Scientist: A phenylalanine on one helix of our target, a helix-turn-helix transcriptional regulator from Lactobacillaceae, sits among the side chains of a nanobody binder.

The target is: MNFALINLRNEHKLSQRELGVFVGCSDGTISKIELGKIYPSMELAIKLANFFDITIDELVGRKNEQGRDTLQQKD

The starting binder is: EVQLVESGGGLVQPGRSLTLSCAASGSGQSTPTHGWYRQAPGKQRELVAAIGGGFPNNADSVKGRFTISRDNAKNSIYLQMNSLRPEDTALYYCARYKIRSGYHRYWGQGTQVTVSS

In silico complex, binder last:
Amino acid sequence: MNFALINLRNEHKLSQRELGVFVGCSDGTISKIELGKIYPSMELAIKLANFFDITIDELVGRKNEQGRDTLQQKD
Amino acid sequence: EVQLVESGGGLVQPGRSLTLSCAASGSGQSTPTHGWYRQAPGKQRELVAAIGGGFPNNADSVKGRFTISRDNAKNSIYLQMNSLRPEDTALYYCARYKIRSGYHRYWGQGTQVTVSS
């Protein structure tokens, strides 16, 4: 289950279909990534990260350094 | 603030082409993402094409027939619609998204496209 992508999409009030059009994939591809059934290609991961204005590390949950999350502790 | 003005709609026969235009005006022209939506009577509004970060993309329902493009010099977004079908009849809206400073979706007033024999 990719909670980071689910949360990002819902925060921006996008359907899986809308996000797919913005980044160039089907809504089924978005659904499978969110369910953890597949990984995005590097090209798709870059498009997702650029669309949401985050790093690839933040998108995939590789690391979460203090103060870099969109959930900012004190904003 | 962003103002969006659509134009280019009209009545056309099936198989013909139209080009829709969207003039964007206002301050803060750093937005990377625009889209074209359509809404037929009694149907939900659907995104048919988007352009962001220099990458144009289409919904599957119009793949191969519609092309979105951007002309930054004219601050304009276009939708080239080819091989039009009666099912493409709808009110077409230009939309702009602002992601970085909070979510905003801006709509124009729409331009009607009617495809009928």
């Amino acid at each position: 289950m990719n909670f980071a992508l689910i949360n990002l999409r819902n925060e921006h009030k996008l359907s899986q279909r809308e996000l797919g059009v913005f980044v160039g994939c089907s809504d089924g591809t978005i659904s499978k990534i969110e369910l953890g059934k597949i990984y995005p290609s590097m090209e798709l991961a870059i498009k997702l990260a650029n669309f949401f204005d985050i790093t690839i590390d933040e998108l995939v949950g590789r690391k979460n350094e203090q103060g870099r999350d969109t959930l900012q502790q004190k904003d | 603030e962003v103002q969006l003005v659509e134009s280019g709609g009209g009545l056309v026969q099936p198989g013909r082409s139209l080009t829709l235009s969207c003039a964007a005006s206002g301050s803060g022209q750093s937005t990377p993402t625009h889209g074209w939506y359509r809404q037929a009577p009694g149907k939900q509004r659907e995104l048919v094409a988007a352009i962001g970060g220099g990458f144009p993309n289409n919904a599957d329902s119009v793949k191969g027939r519609f092309t979105i493009s951007r002309d930054n010099a004219k601050n304009s977004i276009y939708l080239q619609m080819n091989s039009l079908r009666p099912e493409d009849t709808a009110l077409y809206y230009c939309a702009r998204y602002k992601i970085r400073s909070g979510y905003h979706r801006y709509w124009g007033q729409g331009t009607q496209v009617t495809v009928s024999s």

Colleague: That is target Phe22, numbering each chain sequentially, and binder Thr33, Leu47, Ala50 and Tyr97 surround it. Every structure and binding outcome here is computed, and nothing is measured.

Scientist: The first trial changes binder Ala50 to Tyr and Asn57 to Leu, in CDR2. Ala50 touches target Phe22, while Asn57 meets target Gly24 and hydrogen-bonds to the Val21 and Phe22 backbone. Would this help or hurt?

Colleague: Hurt, by prediction. No reliable pose emerges. Crowding or lost hydrogen bonds could be responsible.

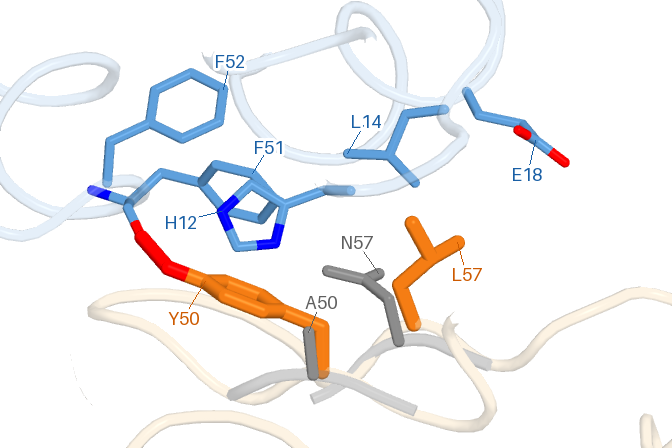
Ala50 to Tyr and Asn57 to Leu near target His12, Glu18 and Phe51, with the old binder overlaid on the new pose, old side chains gray, new ones orange and target residues blue. In every panel, a dashed line is a polar contact in that particular model; the text goes by what most predictions agree on, which may be fewer bonds.

Scientist: In CDR3, Tyr103 rests against target His12. Is binding better after Tyr103 to Thr?

Colleague: Not better; predicted to be unchanged. Threonine still reaches that histidine, so the ring seems unnecessary.

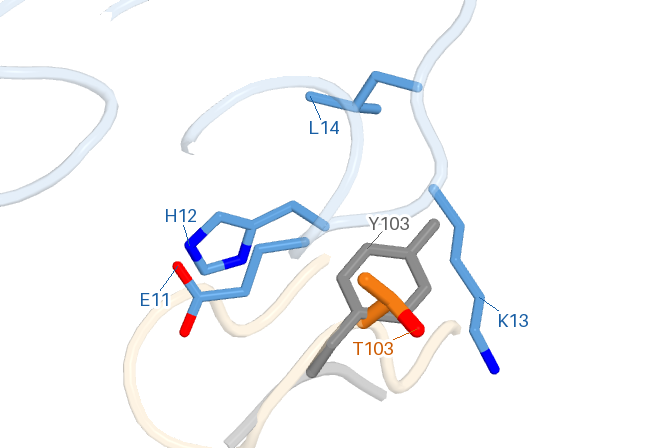
Tyr103 to Thr beside target His12 and Lys13.

Scientist: Following Ala50 to Ile, against target Phe22, how does the binder compare with the incumbent, our best so far?

Colleague: It is predicted to bind worse, and its placement is uncertain. As with tyrosine here, the side chain may be too bulky.

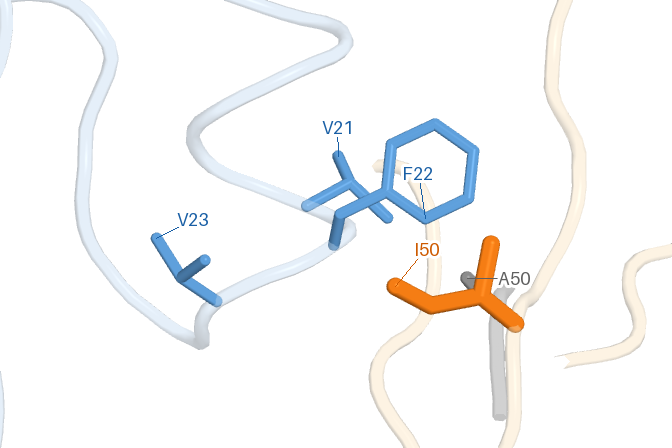
Ala50 to Ile beside target Val21, Phe22 and Val23.

Scientist: Rate Gly52 to Thr with Phe55 to Glu, in CDR2. The glycine has no steady contact, and the phenylalanine grazes target Lys47.

Colleague: Most likely beneficial, the predictions say, and both carry forward. Thr52 hydrogen-bonds to the target's Phe22 backbone, and Glu55 forms a salt bridge with target Lys47. Either polar contact could explain the gain.

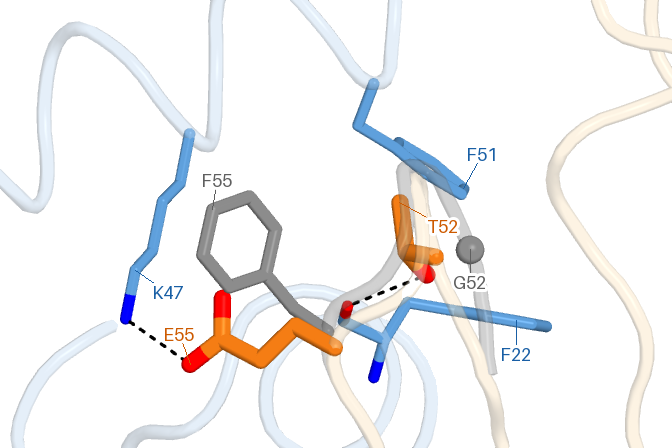
Gly52 to Thr and Phe55 to Glu near target Phe22, Lys47 and Phe51.

Scientist: In CDR1, Thr33 leans on target Phe22. Does Thr33 to His reduce binding?

Colleague: No, predicted binding holds. Histidine lies against target Phe51 and bonds to its backbone. Binder Arg100 gains packing with target Asp53, but binder Tyr103 leaves target His12. These changes may cancel, and the incumbent stays.

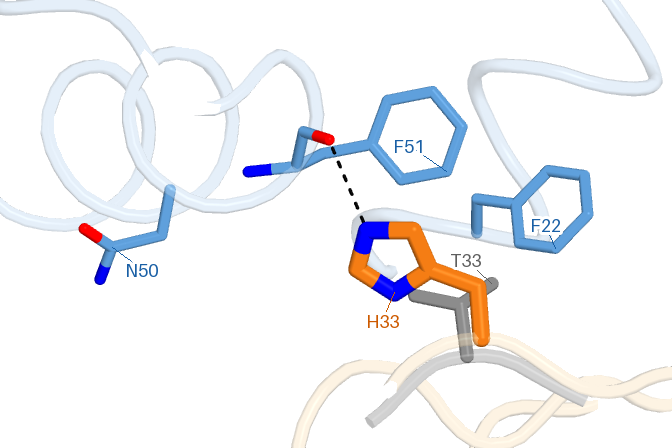
Thr33 to His near target Phe22 and Phe51.

Scientist: Next come Thr33 to Phe, Thr52 to Tyr, Asn57 to Ser and Arg105 to Gly. The threonines contact target Phe22, the asparagine meets target Val21 and Gly24, and the CDR3 arginine pairs with target Glu18. Help or hurt?

Colleague: Hurt, and badly, in the prediction. There is no dependable pose to interpret. The new rings may crowd the site, and glycine cannot keep the salt bridge, but the blame cannot be divided.

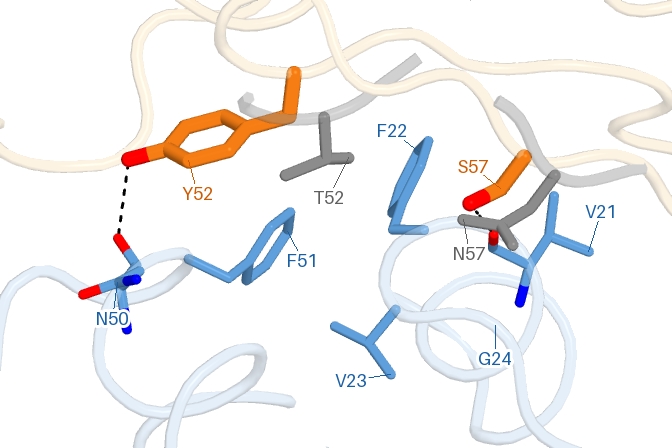
Asn57 to Ser and Thr52 to Tyr near target Val21, Phe22 and Phe51.

Scientist: Take Asn57 to Gln, Arg100 to Phe, Gly102 to Arg and Tyr103 to Val. Asn57 bonds to the target's Val21 backbone, Arg100 pairs with target Asp53, Gly102 has no steady partner, and Tyr103 touches target His12 and Lys13. Is binding better?

Colleague: No, it is predicted to be far worse, with no trustworthy pose. Removing the salt bridge or lengthening the amide at 57 might matter, though neither is isolated.

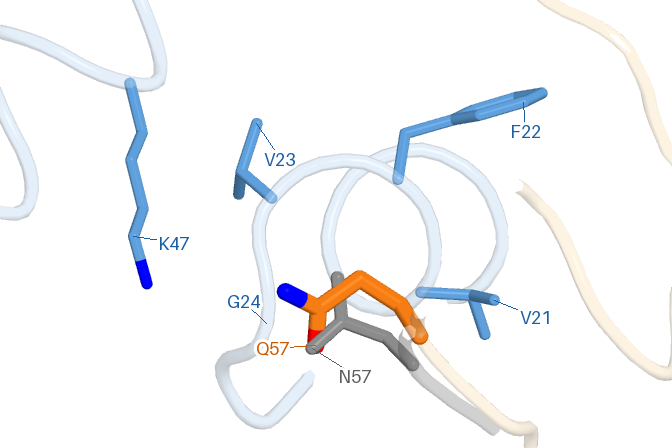
Asn57 to Gln near target Val21, Phe22 and Gly24.

Scientist: Consider His34 to Met, Asn58 to Ala, Gly102 to Arg and Tyr103 to Gly. His34, in CDR1, and Gly102 lack steady contacts, Asn58 brushes target Val21, and Tyr103 lies on target His12 and Lys13. How does this compare?

Colleague: It is modelled to bind better and becomes the incumbent. Met34 has no steady contact, Ala58 skims target Val21, Arg102 skims target Glu11 and His12, and Gly103 scarcely reaches that histidine. Binder Tyr97 gains a hydrogen bond to it. Perhaps CDR3 settles differently, but these contacts don't clearly explain the gain.

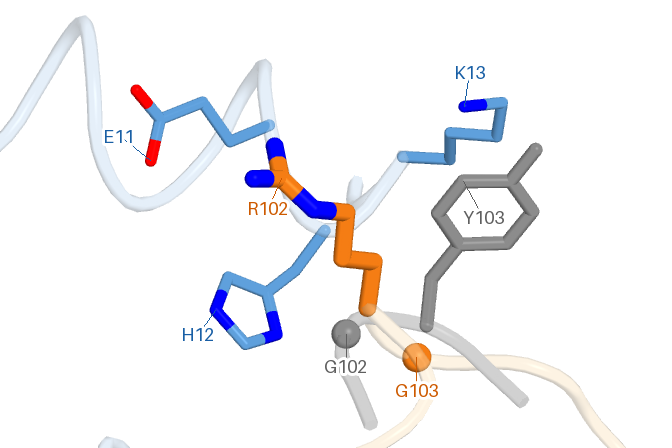
Tyr103 to Gly and Gly102 to Arg near target Glu11, His12 and Lys13.

Scientist: Binder Ala59 only grazes target Val21. How would you rate Ala59 to Gly?

Colleague: Most likely neutral, as computed, so it isn't kept. The faint contact persists, and binder Asp60 nears the like-charged target Asp27. The methyl group apparently contributes little.

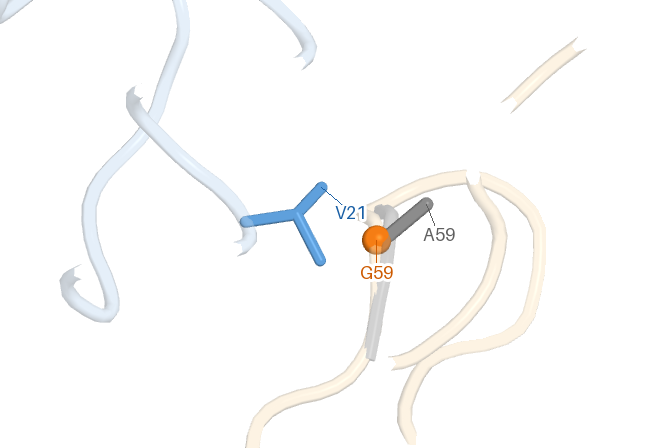
Ala59 to Gly beside target Val21.

Scientist: Now Thr33 to His, Pro56 to Ala, Tyr97 to Phe and Ile99 to Arg. Thr33 touches target Phe22, and Pro56 has no steady contact. Tyr97 bonds to target His12 and covers target Leu14, Phe22 and Phe51, while Ile99 meets target His12, Phe51 and Phe52. Does this reduce binding?

Colleague: No, modelled binding holds, and the incumbent stays. His33 bonds to the target's Phe51 backbone, Ala56 stays clear, and Phe97 keeps the packing without the hydrogen bond. Arg99 trades packing for a salt bridge to target Asp53, and binder Thr52 swaps its bond to target Phe22 for packing. Gains plausibly offset losses.

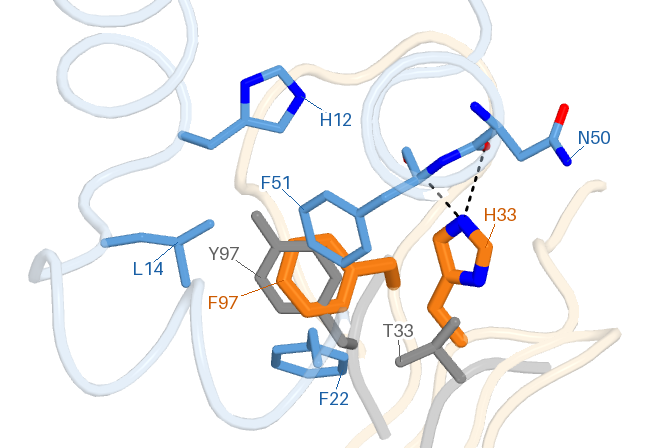
Tyr97 to Phe and Thr33 to His near target His12, Phe22 and Phe51.

Scientist: Binder Arg102 skims target Glu11 and His12. Would Arg102 to Lys help or hurt?

Colleague: Neither, really, by prediction, so arginine stays. Lysine keeps the charge and the light touch. Binder Tyr97 loses its bond to target His12, suggesting that bond is dispensable.

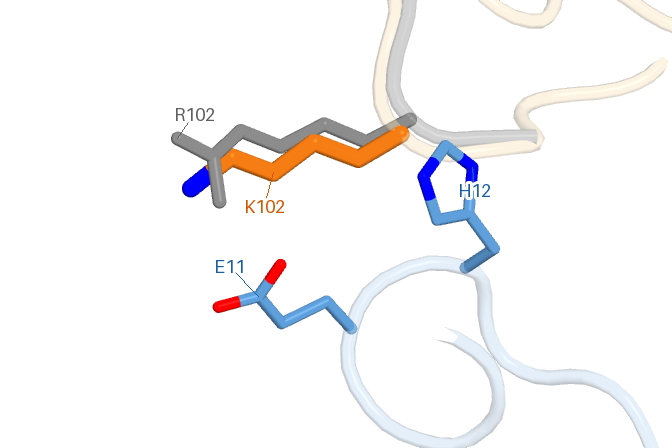
Arg102 to Lys near target Glu11 and His12.

Scientist: The incumbent's Tyr97 has that bond, plus packing against target Leu14, Phe22 and Phe51. Is binding better after Tyr97 to Leu?

Colleague: Better, yes, in the prediction, and leucine carries forward. It still touches both phenylalanines. New hydrogen bonds join the binder's Ile99 backbone to target His12, and binder Arg105 to that histidine's backbone. The smaller hydrophobic side chain may let CDR3 sit closer.

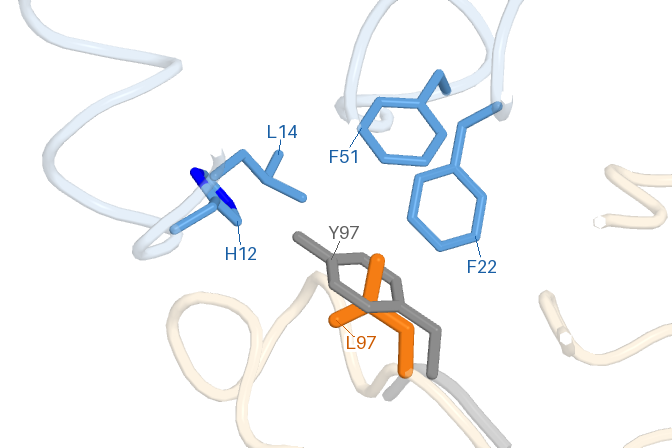
Tyr97 to Leu among target His12, Leu14, Phe22 and Phe51.

Scientist: Binder Glu55 pairs with target Lys47, and Arg102 brushes target Glu11 and His12. Following Glu55 to Gly and Arg102 to Leu, how does the binder compare?

Colleague: It is expected to bind comparably, and neither is kept. Gly55 loses the contact, while Leu102 stays peripheral. Binder Asn57 replaces Thr52 in bonding to the target's Phe22 backbone. The salt bridge seems optional here.

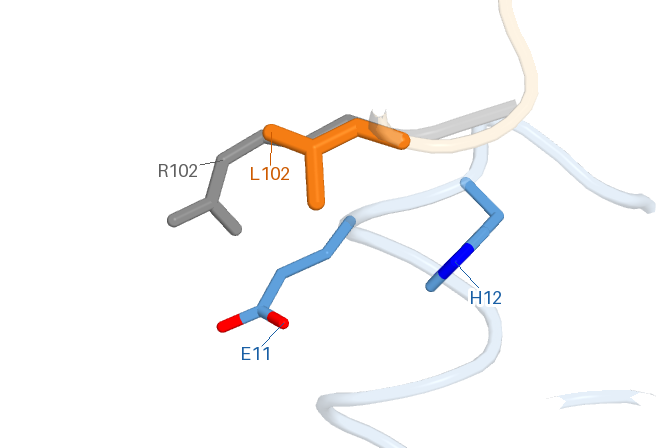
Arg102 to Leu near target Glu11 and His12.

Scientist: Rate Ala59 to Lys, where alanine just reaches target Val21.

Colleague: Probably neutral, as modelled, so alanine stays. Lysine approaches the like-charged target Arg17, and binder Asn57 loses its bond to target Val21. This edge of the interface appears tolerant.

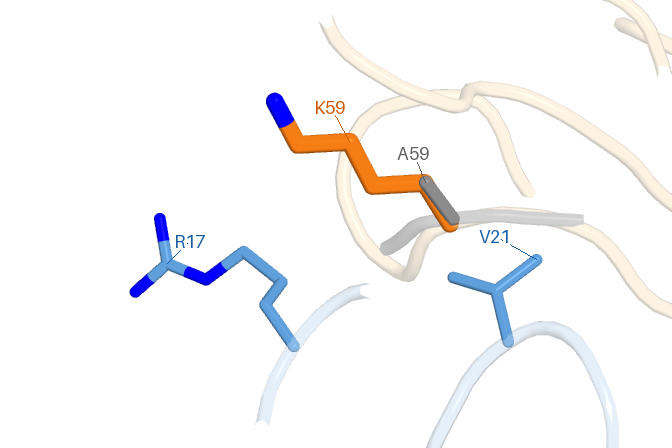
Ala59 to Lys near target Arg17 and Val21.

Scientist: Binder Ile99 nestles against target His12, Phe51 and Phe52, and its backbone bonds to the histidine. Does Ile99 to Phe reduce binding?

Colleague: Yes, it reduces predicted binding. The ring touches target His12 and Phe51, but the Phe52 contact and the bond go. Binder Arg100 loses its salt bridge, and Arg105 its bond to target His12. A rigid ring may displace the loop where flexible arginine, in its earlier combination, could adapt.

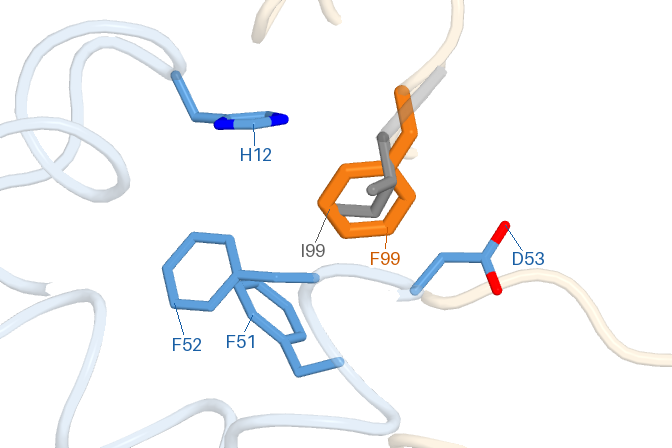
Ile99 to Phe among target His12, Phe51, Phe52 and Asp53.

Scientist: Would Arg102 to Leu alone help or hurt, given arginine's glancing contact with target Glu11 and His12?

Colleague: Neither, according to the prediction. Leucine grazes the same residues, so charge here seems unimportant.

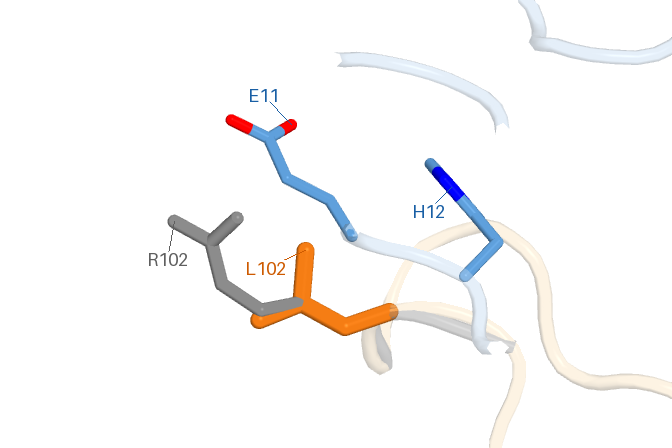
Arg102 to Leu beside target Glu11 and His12.

Scientist: Which design comes out best overall?

Colleague: The incumbent carrying His34 to Met, Gly52 to Thr, Phe55 to Glu, Asn58 to Ala, Tyr97 to Leu, Gly102 to Arg and Tyr103 to Gly. These substitutions give a confidently modelled interface and far better predicted binding than the start.

Its sequence is: EVQLVESGGGLVQPGRSLTLSCAASGSGQSTPTMGWYRQAPGKQRELVAAITGGEPNAADSVKGRFTISRDNAKNSIYLQMNSLRPEDTALYYCARLKIRSRGHRYWGQGTQVTVSS

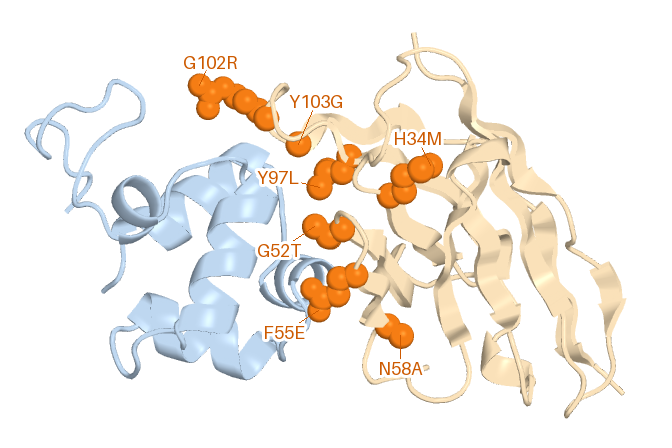
The final complex, with the target pale blue, the binder pale orange and side chains that differ from the start as orange spheres.

Scientist: What does this target want from a binder?

Colleague: The predictions favor compact side chains around target Phe22, Phe51 and Phe52: binder Leu47, a small Ala50, and aliphatic Leu97 and Ile99, with threonine or histidine at 33. Around them, short polar Thr52 and Asn57 bond to the target's backbone, binder Tyr37 and Arg105 engage target Glu18, and binder Arg100 pairs with target Asp53, though no trial isolates their contributions. Binder positions 55, 59 and 102 look permissive. The predictions disfavor bulk at 50, phenylalanine at 99, and combined substitutions that replace Asn57 along with either salt-bridging arginine.